# A minibinder for a Desulfobulbaceae FMN-binding protein

A phenylalanine, set in a helix near several leucines, marks this site on the pyridoxamine 5'-phosphate oxidase-like FMN-binding protein from Desulfobulbaceae. A polar stretch bearing an arginine and a lysine lies alongside. All structures and binding outcomes here are computed, not measured.

Target: MNHVLLERQVRELFQQQLLGVLATNTGSAVAEPYVSLIAFVATEDLRRLIFFTSRNTRKFNNIVTNSQVSMLIDNRTNQAGDFQTALAVTVLGRAIEQHGAEKSSLQKLFLARHPELEAFALDSSSALIEILVERYILVSRFQQVNELVMHSYKTMTA

Starting binder, 66 residues: DDDDDDDDEDDPWDLLAWFRKQIRKYKKMKANADGDDDDEEVKKLKKKIIKMGEAYGLGYLLSLLN

Co-folded model of the target and the binder:
Amino acid sequence: MNHVLLERQVRELFQQQLLGVLATNTGSAVAEPYVSLIAFVATEDLRRLIFFTSRNTRKFNNIVTNSQVSMLIDNRTNQAGDFQTALAVTVLGRAIEQHGAEKSSLQKLFLARHPELEAFALDSSSALIEILVERYILVSRFQQVNELVMHSYKTMTA
Amino acid sequence: DDDDDDDDEDDPWDLLAWFRKQIRKYKKMKANADGDDDDEEVKKLKKKIIKMGEAYGLGYLLSLLN
Repeated sequence: MNHVLLERQVRELFQQQLLGVLATNTGSAVAEPYVSLIAFVATEDLRRLIFFTSRNTRKFNNIVTNSQVSMLIDNRTNQAGDFQTALAVTVLGRAIEQHGAEKSSLQKLFLARHPELEAFALDSSSALIEILVERYILVSRFQQVNELVMHSYKTMTA
Repeated sequence: DDDDDDDDEDDPWDLLAWFRKQIRKYKKMKANADGDDDDEEVKKLKKKIIKMGEAYGLGYLLSLLN
């Protein structure tokens, strides 16, 4: 198990993929899983994923009431060769909205990756969401599964 | 977003909804400039829409720009 090699695989995938599938769930007693397509970027240390979404979406309402999220990012072409070469990465973590100076800093990172989405990100209804990554699960050819555990994002110590 | 219908909170791809909104804004802006595609603001918005459509696989909607 080589964390440096796994991190390199994740970084390479994220450099090539603009969109990922976000999974959210309700915060109520009745679970309602919901998947949606988002434009994302990761911080260099892979500890955070960043995206913008409208406050008028189910995914935003789910995040506010239930911060546990996952994402799927992959490079599949939906061809038979995917079994030999495709990489799929599942991200497990918690999503929070960022504000103030932290939002300003992460917004610059997002727009460096997605310059065409400036108007989308700056819209008054848009919220910057960061996913605090707890774990990456990498799946490659024929169910080779590797896990990359990130140390937990620090909460304020009691 | 004059007549934008915000009741679509289940939209799994709010970027697509935003993109269609930008196309509507372009059409309104072009109409206010008497259909003049050479207007500076109309031209700027059109370029941004084309770049976004090509970058995110939404090029099939660019025919809506006329």

## The hydrophobic patch and the R58 edge

The first mutant carries P12→V, L15→Y and M52→L. Binder P12 rests on target S36 and makes a backbone hydrogen bond with L37; L15 contacts target L117 and F120, and M52 contacts L117. Applied to the starting design, these mutations are predicted to disfavor binding. No reliable pose emerges, though tyrosine may be too bulky for position 15.

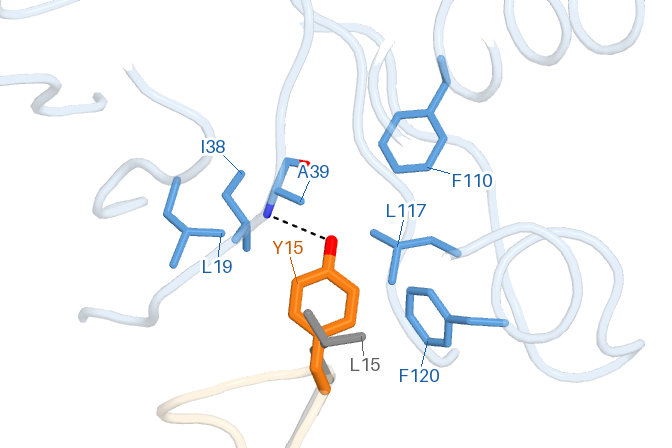
L15→Y near target L19, L117 and F120, with the old side chain gray, the new one orange and target residues blue. Only one of the repeated predictions is pictured each time, with dashes for its possible hydrogen bonds; a bond that most other predictions lack is treated as absent in the text.

Next, E9→A alters a residue whose backbone bonds to target R58, and L15→A trims the leucine against L117 and F120. This variant is predicted to be a much weaker binder than the starting design. Its placement is uncertain; lost hydrophobic contact is one plausible cause.

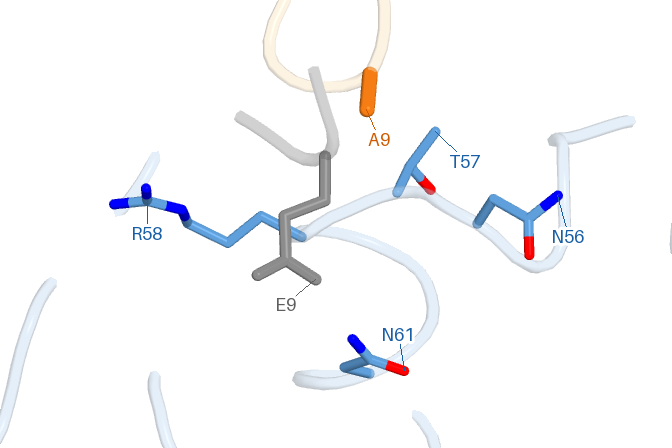
E9→A near target N56, T57, R58 and N61.

E9→Y changes the same position, joined by A55→V, where the third helix meets target E116. With this pair, affinity will probably increase, and the mutant becomes the running best. Y9 lies against R58, V55 stays on E116, and binder K51 also reaches E116, while W18 leaves target D123. Aromatic rings pack well on arginine, but either mutation could be responsible.

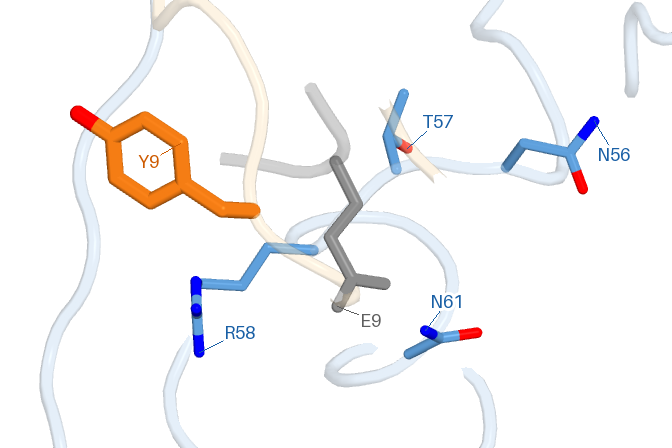
E9→Y beside target R58 and N61.

D5→S changes a residue that grazes target N56. Its companion, Y56→R, replaces a ring that sits among target L18, L19 and L117 and hydrogen-bonds to H114. Within the binder, these changes sharply decrease predicted affinity. The model finds no dependable pose, perhaps because a charge suits those leucines poorly.

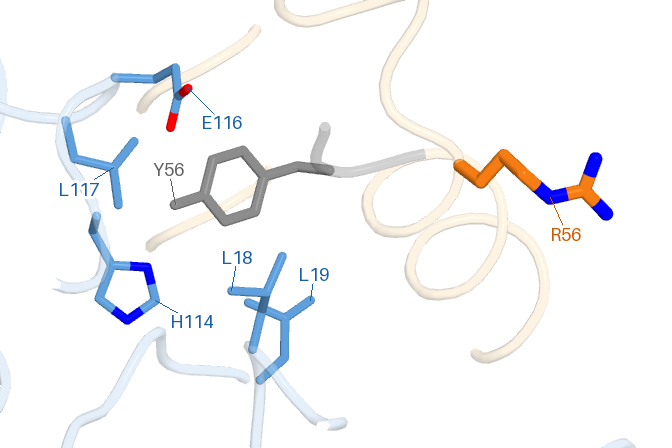
Y56→R, laid onto the earlier design's pose, near target L18, L19, H114 and L117.

## Around Y34 and the neighboring leucines

Binder D10 makes a hydrogen bond, involving the backbone, with target Y34. When D10→P is introduced, the modelled complex is weaker. P10 leans on R58, and the Y34 bond is gone. Proline lacks an amide hydrogen and offers the arginine no countercharge, either of which may matter.

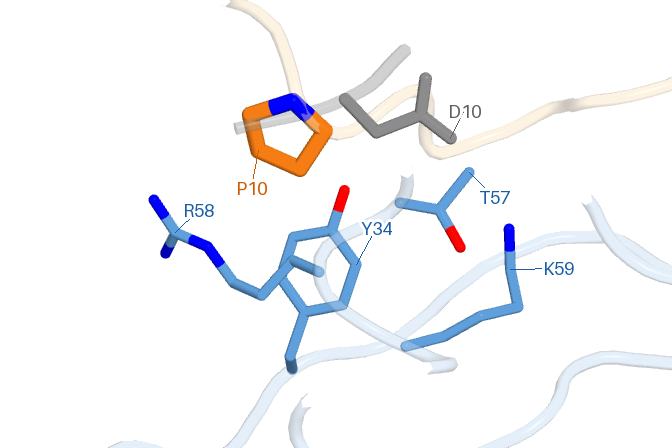
D10→P near target Y34, R58 and K59.

The next mutant combines D5→T, at the fringe by target N56, D7→L, which has no lasting contact, and Y56→S, at the leucine cluster and H114. Applied to the running best, the set is predicted to strongly disfavor binding. The pose is unresolved. Serine keeps a hydroxyl but probably cannot fill the ring's space.

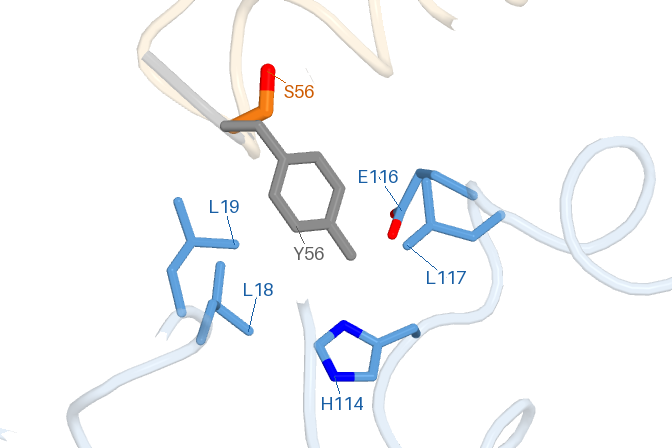
Y56→S, laid onto the earlier design's pose, near target L18, L19, H114 and L117.

D5→S, by target N56, is now paired with L15→E, which replaces a contact with L117. This variant is expected to bind more weakly than the running best. S5 has no stable partner, while E15 bonds to the backbone of target A39 and touches A39, L117 and F120. Burying a carboxylate may cost more than that bond repays.

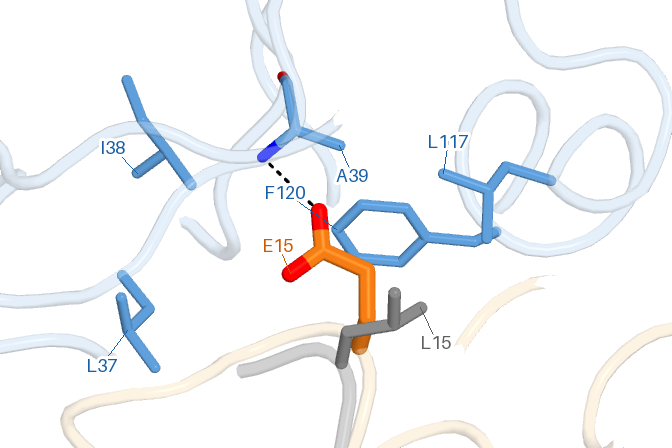
L15→E among target A39, L117 and F120.

Y9→W and V55→L enlarge the side chains on target R58 and E116, respectively. In that event, affinity will probably decrease. W9 spreads over N56, T57, R58 and N61 and bonds to the R58 backbone, and L55 remains on E116. These contacts do not explain the loss.

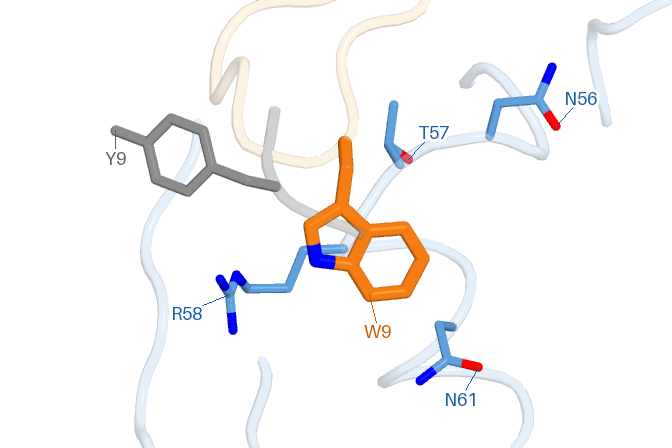
Y9→W near target N56, T57, R58 and N61.

D11→E lengthens a binder loop residue that only brushes target Y34. This change increases predicted affinity and is carried forward. E11 lightly touches Y34 and K59, and binder W18 regains D123. The longer acid may feel the lysine's charge, though so faint a contact is weak evidence.

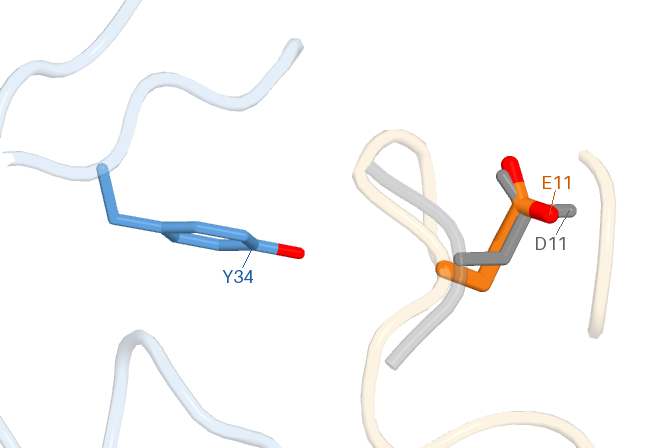
D11→E beside target Y34.

## The L37 strand and the T53–K59 stretch

In the running best, Y9 covers target N56, T57, R58 and N61, with hydrogen bonds to N61 and the R58 backbone, while W13 rests on L19 and L37. When Y9→L and W13→L are introduced, the predicted complex is far weaker. L9 keeps the backbone bond but loses N61 and the packing on R58; L13 holds only L37. Leucine seems to lack the rings' reach.

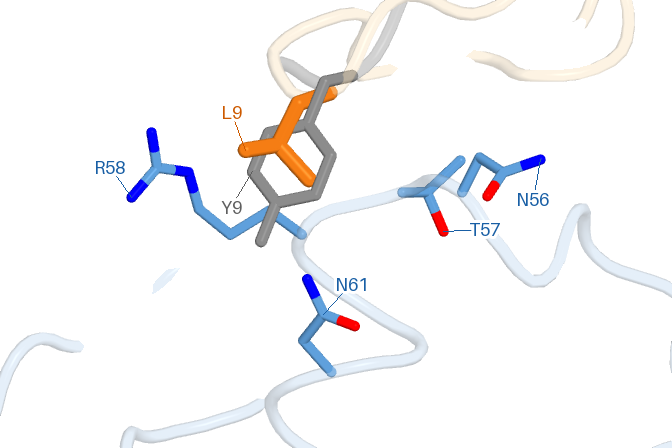
Y9→L near target N56, T57, R58 and N61.

Another mutant brings D8→Y, W13→F and D14→E. D8 skims target N56 and T57, and W13 covers L19 and L37. D14 bonds to T53 and the S54 backbone, forms a salt bridge with K59 and touches F120. Applied to the running best, the trio is predicted to favor binding, and all three are kept. Y8 finds no steady partner, F13 preserves the leucine contacts, and binder P12 leaves S36. E14 retains the aspartate's interactions and adds packing on T53 and T57, a plausible but unisolated source of the gain.

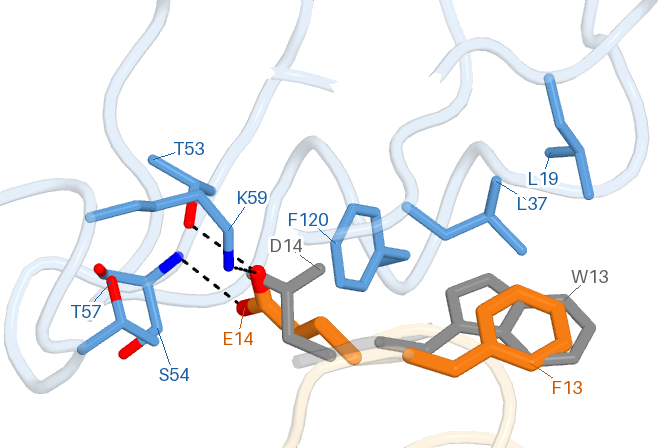
D14→E and W13→F near target L19, L37, T53, S54 and K59.

D10→K reverses a charge that now pairs with target R58, at a residue also bonded to Y34. E14→N neutralizes the partner of K59. This variant is predicted to bind much more weakly than the running best. No trustworthy pose results, consistent with removing acids from a positively charged surface.

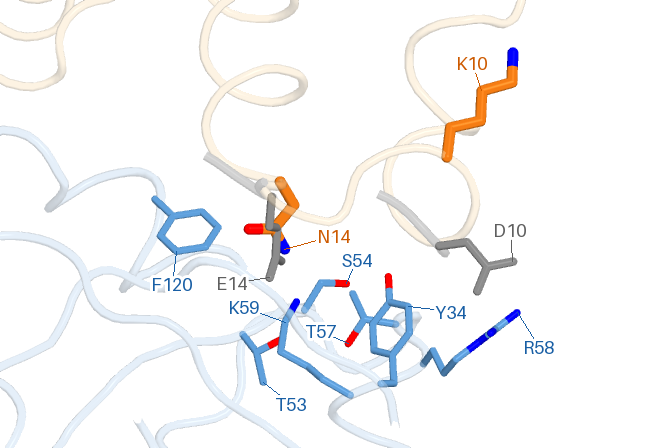
E14→N and D10→K near target Y34, T53, R58 and K59.

E14→L and Y56→F remove the polar groups that bond to target T53, S54 and K59 and to H114, respectively. With both, affinity will probably fall steeply. The binder cannot be placed with confidence, suggesting that hydrophobic bulk cannot replace the polar contacts at one or both positions.

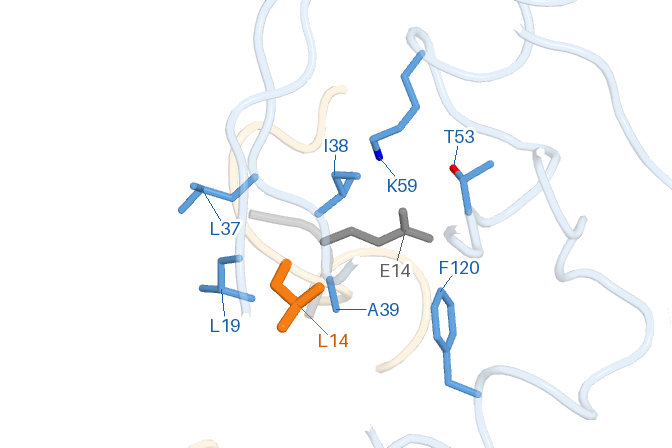
E14→L near target L37, T53, K59 and F120.

P12→Q alters the loop residue bonded to the backbone of target L37, and W18→I replaces the ring on A119 and F120. These changes greatly decrease expected affinity. Q12 keeps the backbone bond, but I18 reaches only F120. Binder K21 gains a salt bridge with D123 and M52 meets E116, yet D10 loses Y34, F13 loses L19 and L15 loses F120. A looser loop or the missing ring may shift the binder.

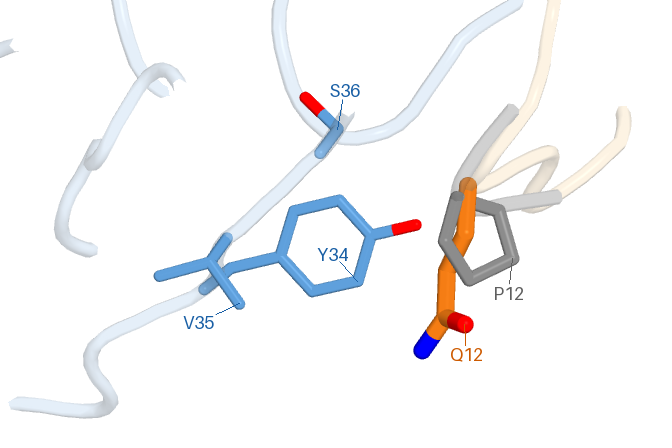
P12→Q near target Y34, V35 and S36.

Y8→L changes a residue without steady contacts, and E14→A truncates the acid linking target T53, S54 and K59. When both are introduced, the computed complex is much weaker. L8 grazes N56 and T57, binder E11 bonds to Y34, and A14 only brushes L37, K59 and F120. Losing the glutamate's polar network is the likelier cause.

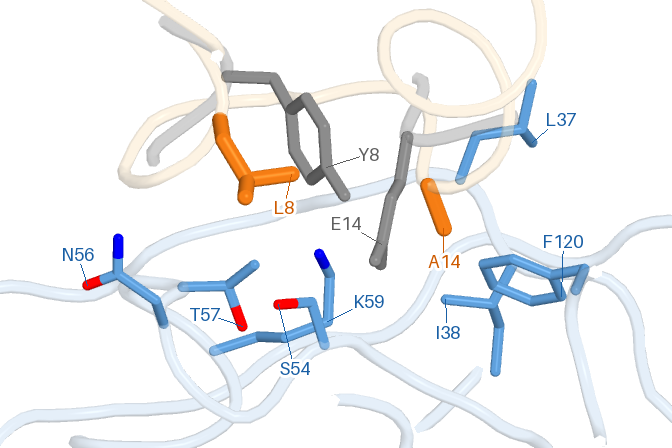
E14→A and Y8→L near target S54, T57, K59 and F120.

## The E116 face and the periphery

E11→D restores the shorter acid near target Y34, K51→R changes a contact with E116, and Y56→L replaces the ring at L18, L19, H114 and L117. Applied to the running best, they are predicted to disfavor binding heavily. D11 bonds to Y34, and binder D5 and W18 bond to target N56 and D123. However, R51 disengages, M52 leaves L117, and L56 touches only E116 and L117. Vacating the tyrosine's niche probably contributes.

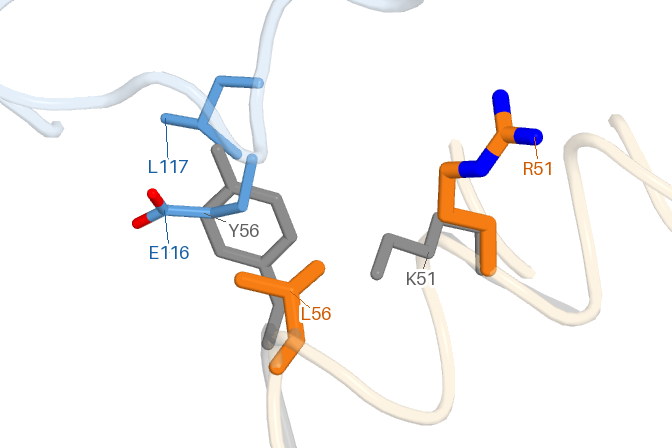
Y56→L and K51→R near target E116 and L117, with the old binder laid onto the new pose.

F19→L and D37→E change binder residues in the second helix and a loop, neither in steady contact with the target. This variant is predicted to be a stronger binder than the running best, and replaces it. Both positions stay off the interface, while binder Y8 now packs on target S54. The contacts offer little explanation, and the effect may be indirect.

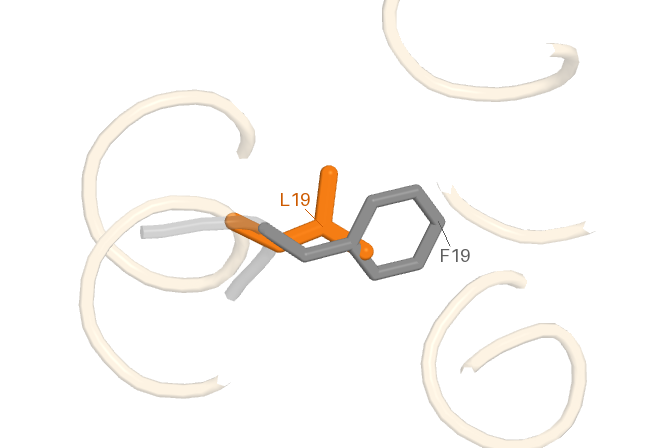
F19→L, with no target residue close enough to draw.

## What the target wants

That last mutant is the overall best, with a confidently modelled interface and far stronger predicted binding than the start. It carries D8→Y, E9→Y, D11→E, W13→F, D14→E, F19→L, D37→E and A55→V.

Final binder: DDDDDDDYYDEPFELLAWLRKQIRKYKKMKANADGDEDDEEVKKLKKKIIKMGEVYGLGYLLSLLN

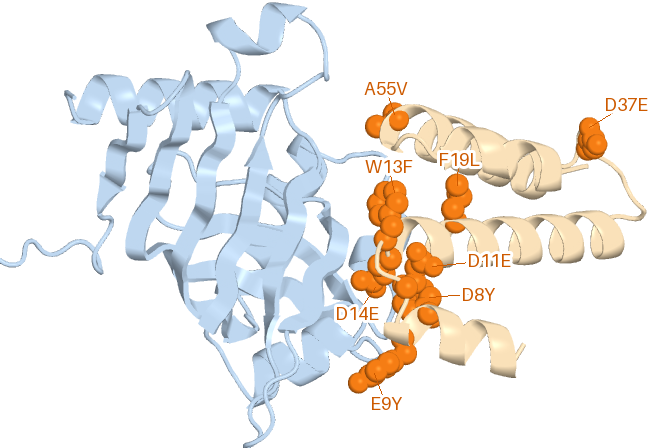
The final complex, with the target pale blue, the binder pale orange and side chains that differ from the start as orange spheres.

The predictions favor acids at binder position 14, where glutamate engages target T53, S54 and K59, and at position 10, facing R58. Glutamate is also preferred to aspartate at 11. They favor tyrosine at 9, against R58 and N61, and at 56, where the ring meets L18, L19 and L117 and the side chain bonds to H114.

Binder P12 and an aromatic residue at 13 hold the target's L37 strand. L15, W18 and M52 cover the patch around L117 and F120, with K51 and V55 against E116.

The predictions argue against proline at 10, removing the charge at 14, replacing L15 or Y56, and trading the rings at 9, 13 and 18 for aliphatic side chains. Most of these mutations are tested only in combination, so their individual roles remain inferences.